Student: Our target is the (d)CMP kinase from Actinomycetes: MIGRVLAAPPRLGAVRLVAIDGPSGAGKSTVAAQLAADLREQGVSTAVVPTDHFATWTDPVAWWPRLVEGVLDPLAANRPGGYKQMIWADGIPRPGDLITVGVPEVLIVEGVSAGRRSVQHRISLLVWAECADPGTRLARSVARDGEASRAELSRWQAFETGWFAVDGTRERADVRVRS

The starting binder is this nanobody: QVQLQESGGGLVMTGGSLRLSCAVSGRDTDSYSYAWFRQAPGKEREFVSGMDIFYGLLYSADSVKDRFTISRDKTKNTVYLQMNSLKPEDTAVYYCAASTAKGVRLEAFEKAKAYWGQGTQVTVSS

Predicted starting complex, target first:
């Protein structure tokens, strides 16, 4: 996978944007972490921006302008990005620490909607992470977020199915990674 | 495991600058996130700035926004905290910490096995 990343032309200014998309529990964060580690081992500066820094249950995809303005546009102009991470205090989303994104050689954006059609022209490589078994994906998400979240995570997976069907994300992927 | 030793603290006037150093020794030093925390007398230890290994991002508390910058020199195995425009409320013992935990906030470091330096005193006078 790193060979394909490095062979692709940069389309975010001088930065290669790798989008890792796929349904919750399909191993997107694991794929992102492994790719970042492999790139860094090759001496390639790499930043990972998870969509979880922006998304909330009530605003699953309308937060995207914050990522564009805080990360994509600055990096396209060879300037560091910045944004406030959304954090959860007692189940309430609140702005957290100020995060600075330097200008890396590779930017990985991972999460649901990371490969959305509206930013496809800025993406050097679109990766789709998949797991065929919805029960396994839900179990992984519950293990990550806690049993109290099971009902909300199940409803979120239904939302994802509709989103991916409309966006056509899987069909546009350059690489598919099965967990 | 790693060992951490802070240096560069001292007395400085309001508006001045200091650079703290955290010498890192041990194995797999590139596999850790690094952060600076501080503790004023009678107060709880608080997060100042951090460098997340998992995301490759820099984090800053609002109280030090635009004044403090964390960095790392891999060849010297040293983590720095550049402190500019210092204020009396920045007076504290500053600690360097390292962890494999996800996140750079204090609660993440307390939950995981974290390594701490002994601290260096910074005193900002009027």

How does it sit?

Tutor: All structures and binding effects here are computational predictions, with no experimental measurements behind them. Numbering runs sequentially along each chain, without an antibody scheme.

CDR2 and the neighbouring framework lie along the target's strands. Binder Y55, L58 and S60 form backbone-to-backbone hydrogen bonds with target V48, T100 and L98, respectively. Binder L57 and Y59 pack against target I99, I53 makes a backbone hydrogen bond to target R40, and D62 forms a salt bridge with target K84.

Student: What happens when the binder takes L57F, Y59G and R105F?

Tutor: It comes out far behind in the prediction, with no reliable pose. L57 originally covers target I99 and V101, Y59 rests on I99, and R105 grazes target D97. Enlarging the leucine while deleting the tyrosine ring may spoil that hydrophobic fit.

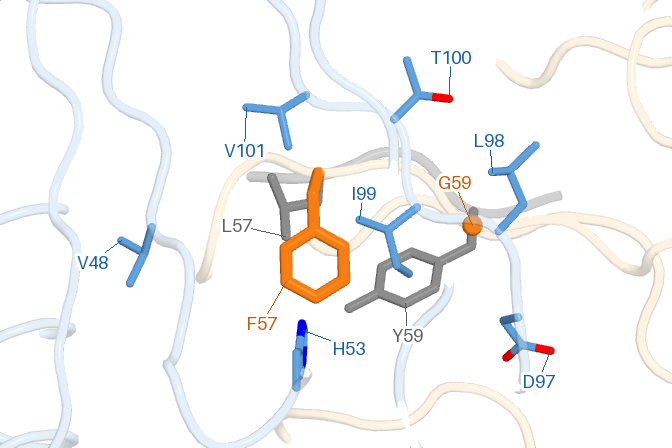
L57F and Y59G near target I99 and V101, with old side chains gray, new ones orange and target residues blue. Dashes in these pictures mark polar contacts in a single prediction; the discussion ignores those that don't recur across predictions.

Student: How about I53E, F54Y and L57T?

Tutor: Predicted binding is reduced. Binder E53 only brushes target R40, losing the backbone hydrogen bond despite its complementary charge. Y54 gains such a bond and packs on target A33, while T57 still touches target I99 and V101. The smaller threonine may bury that patch less well, but no substitution is isolated.

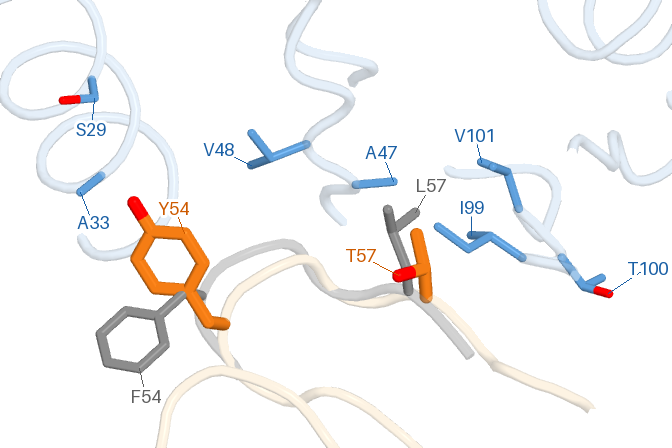
L57T and F54Y near target A33, I99 and V101.

Student: And Y55F, G56S and L57G?

Tutor: This scores far below the running best, and its placement is uncertain. Glycine removes the side chain covering target I99 and V101, a plausible cost. Binder 55 also loses its hydroxyl, and 56 gains bulk near target R40, T46 and A47.

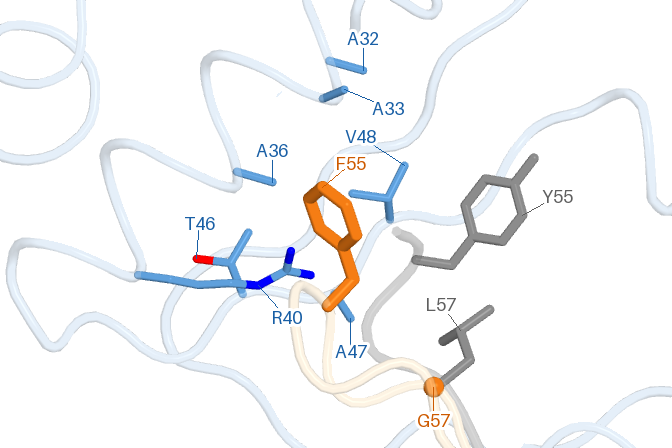
Y55F and L57G laid onto the earlier pose, near target R40, A47 and V48.

Student: What do Y55L, G56A and L58K do?

Tutor: The predicted effect is strongly negative, with no dependable pose. Binder Y55 and L58 both pair with the target's backbone. Replacements could keep those bonds in principle, but new side chains, including one where glycine sat, may disturb the loop's shape.

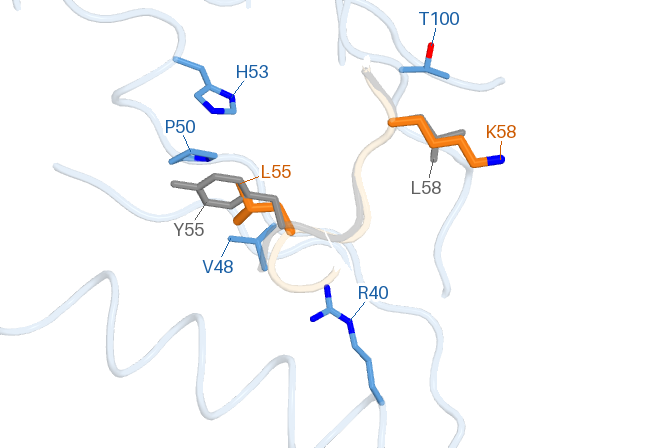
Y55L and L58K laid onto the earlier pose, near target V48, H53 and T100.

Student: Suppose we take L57A with L58F?

Tutor: Predicted binding is greatly reduced, and no convincing pose emerges. Alanine offers target I99 and V101 much less surface than leucine, while phenylalanine adds bulk at the residue paired with target T100. Either could be responsible.

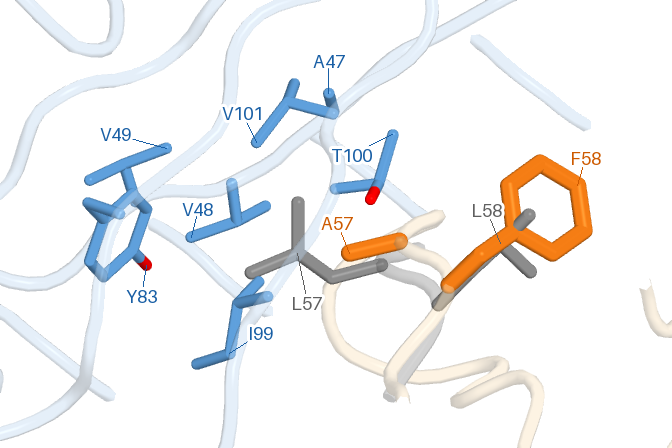
L57A and L58F near target I99, T100 and V101.

Student: What about Y55T, T100N and K102P?

Tutor: This comes out ahead in the prediction and becomes the running best. Binder T55 keeps the pairing and packing with target V48 and adds a backbone hydrogen bond to target R40. The tyrosine's contacts with target P50 and H53 disappear, as does binder K65's packing on target L98.

Threonine suits extended backbones, which may help. However, the CDR3 substitutions could also contribute, though neither position steadily touches the target before or after.

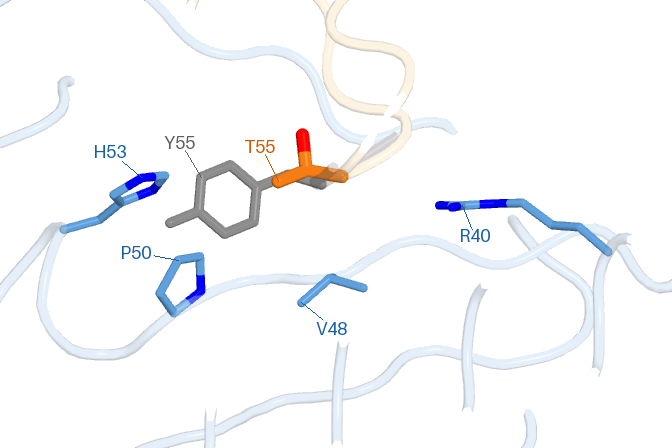
Y55T near target R40, V48, P50 and H53.

Student: From there, what do T55E, G56Y and L58S give?

Tutor: A large negative predicted effect, without a trustworthy pose. Binder T55 and L58 anchor the backbone pairing, and G56 lies close to target R40 and T46. Tyrosine may crowd that turn, and glutamate may suit target V48 poorly.

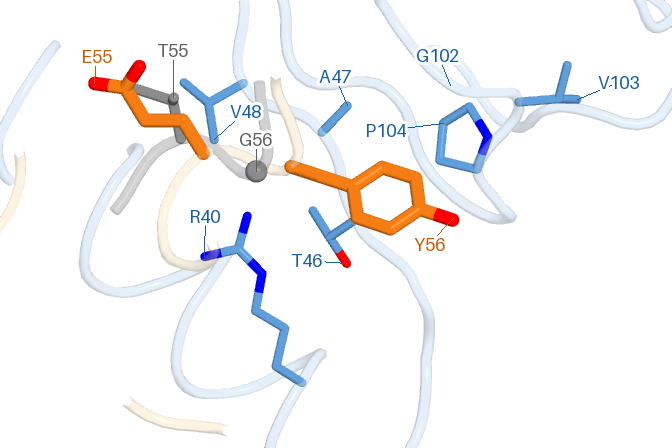
G56Y and T55E near target R40, T46 and V48.

Student: How do S99L and E107S fare in CDR3?

Tutor: Predicted binding is improved, so both carry forward. Neither position holds a steady target contact before or after, although binder F54 now packs on target A32, A33 and V48. An indirect shift is possible, but the contacts leave the cause open.

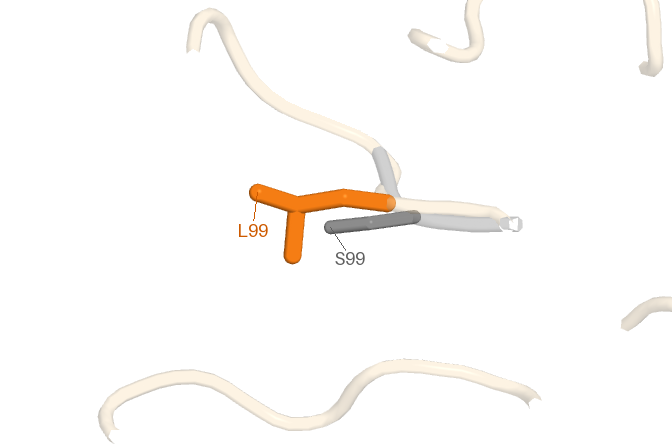
S99L, with no target residue close enough to draw.

Student: And adding A101K, L106P and F109M?

Tutor: That scores above the running best and replaces it. These positions also lack steady target contacts, old or new. Elsewhere, binder S107 gains a hydrogen bond to target D97 and T55 packs on target V48, while F54 loses its recent packing. Perhaps proline reshapes CDR3 to position S107, though its role is not isolated.

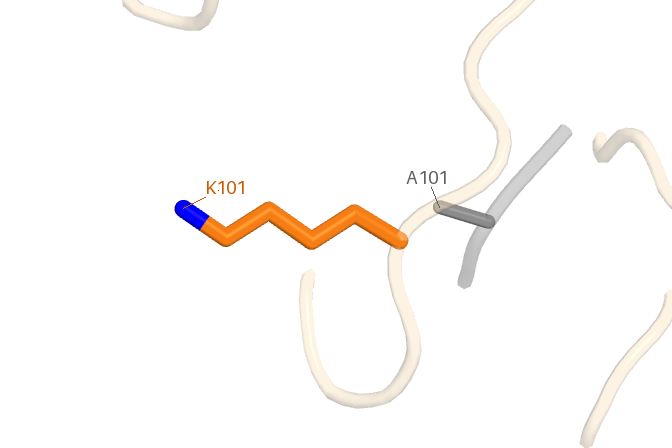
A101K, with no target residue near enough to show.

Student: What follows from Y59F and S107Y?

Tutor: The design falls far behind in the prediction. Binder F59 packs on target D97 and I99 just as the tyrosine does, but Y107 only skims D97, losing serine's hydrogen bond. A small donor probably fits that carboxylate better, though the missing hydroxyl at 59 could matter too.

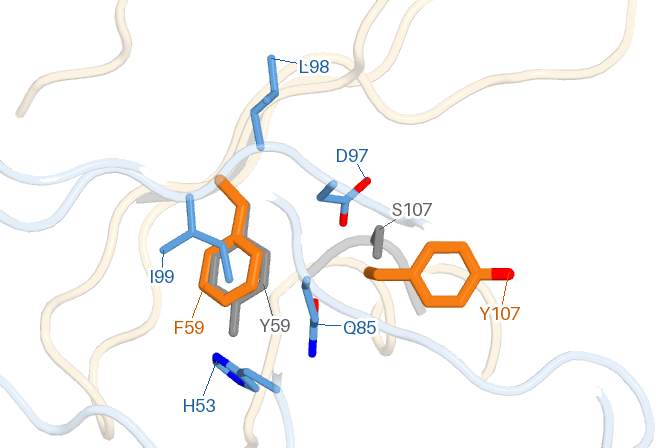
Y59F and S107Y near target D97 and I99.

Student: Then F54M, T55E and Y59R?

Tutor: The variant scores far below the running best and has no settled pose. Binder F54 and T55 hydrogen-bond to target R40, and Y59 covers target D97 and I99. Opposite charges near R40 and D97 look attractive, but may not compensate for altered packing.

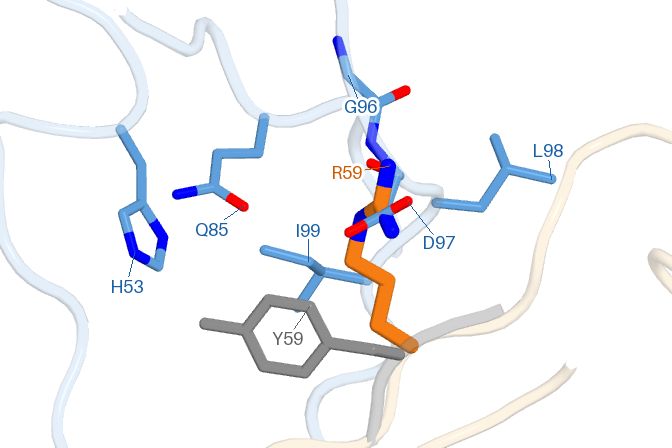
Y59R laid onto the earlier pose, near target D97 and I99.

Student: What of D28T and T29V in CDR1, together with L99N?

Tutor: Predicted binding is essentially unchanged, and the running best stays. None of these positions makes steady target contact in either version. This hints that binder L99 is not essential to the earlier gain.

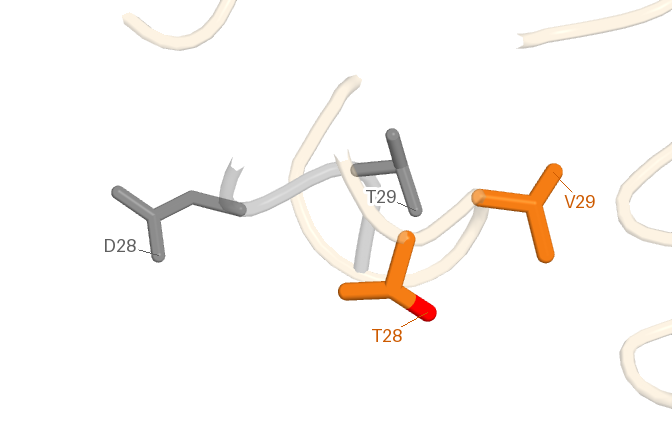
D28T and T29V, with the old binder laid onto the new pose and no target residue close enough to draw.

Student: How does the binder take L57S, Y59H and S107N?

Tutor: The predicted effect is heavily negative, leaving the pose unresolved. Binder L57 and Y59 give way to smaller, more polar residues, probably poor partners for target I99 and V101. Whether asparagine could preserve S107's bond to target D97 is unclear.

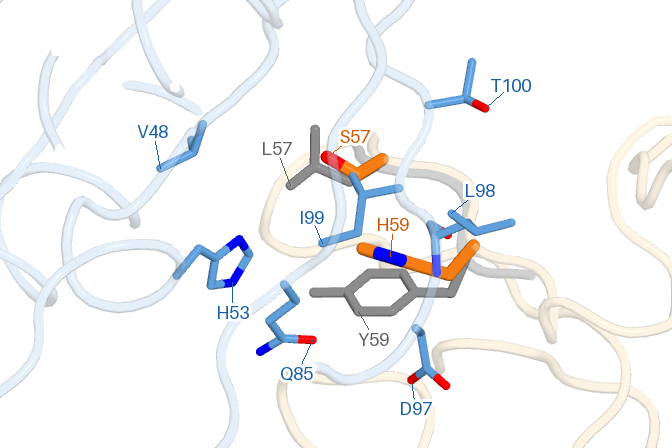
L57S and Y59H laid onto the earlier pose, near target D97 and I99.

Student: And L57Q with Y59F?

Tutor: Predicted binding is sharply reduced, with no credible pose. Glutamine would put a polar amide where leucine meets target I99 and V101. That is a likely cost, but Y59F also appears in another large loss, so it remains suspect.

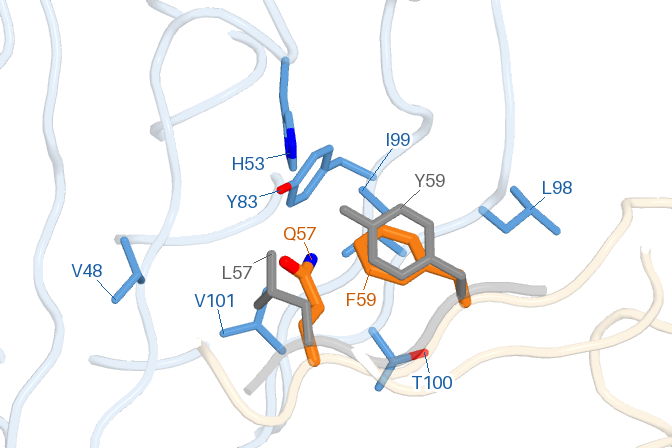
L57Q and Y59F laid onto the earlier pose, near target I99 and V101.

Student: What about F54S, T55I and L58R?

Tutor: It comes out far behind in the prediction and cannot be placed reliably. The original residues make backbone hydrogen bonds with target R40, V48 and T100. Isoleucine keeps threonine's branching, but this combination may unsettle the loop presenting those bonds.

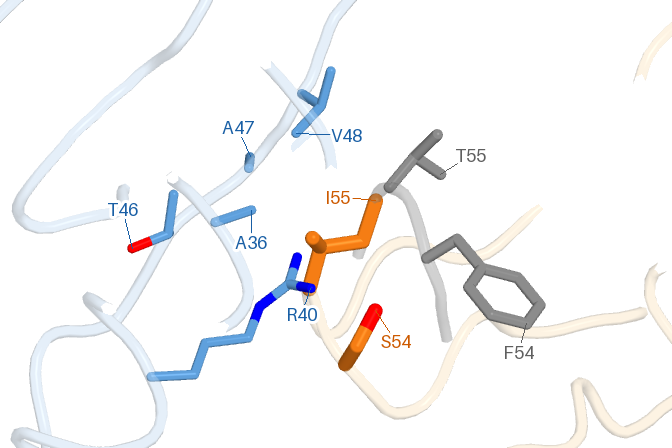
T55I and F54S laid onto the earlier pose, near target R40 and V48.

Student: Which design is best overall?

Tutor: The one from step nine, carrying Y55T, S99L, T100N, A101K, K102P, L106P, E107S and F109M. It scores far above the start, with a confidently predicted interface.

Its sequence is: QVQLQESGGGLVMTGGSLRLSCAVSGRDTDSYSYAWFRQAPGKEREFVSGMDIFTGLLYSADSVKDRFTISRDKTKNTVYLQMNSLKPEDTAVYYCAALNKPGVRPSAMEKAKAYWGQGTQVTVSS

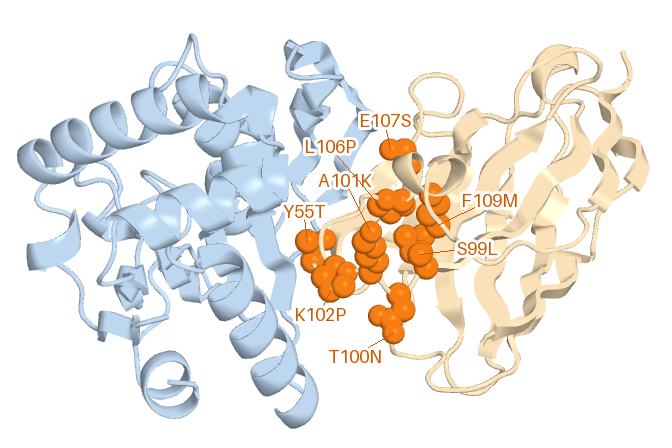
The final complex, with the target pale blue, the binder pale orange and side chains differing from the start as orange spheres.

Student: So what does this target want from a binder?

Tutor: The predictions favor backbone pairing from binder 55, 58 and 60 to target V48, T100 and L98, with backbone hydrogen bonds from binder 53 to 55 reaching target R40. They favor compact threonine at 55, glycine at 56, leucine at 58, hydrophobic leucine at 57 against target I99 and V101, and tyrosine at 59 over target D97 and I99.

Around that core, the best design has acidic D62 opposite target K84 and a small donor, S107, at target D97. Binder F47, K65 and R105 pack on target D97, L98 and I87, respectively.

Because substitutions come in groups, individual preferences are inferences. Still, the predictions argue against shrinking or adding polarity at 57, replacing Y59, crowding 56 or 107, and introducing charges along CDR2. They favor preserving that strand-like segment while varying the CDR3 positions that make no direct contact.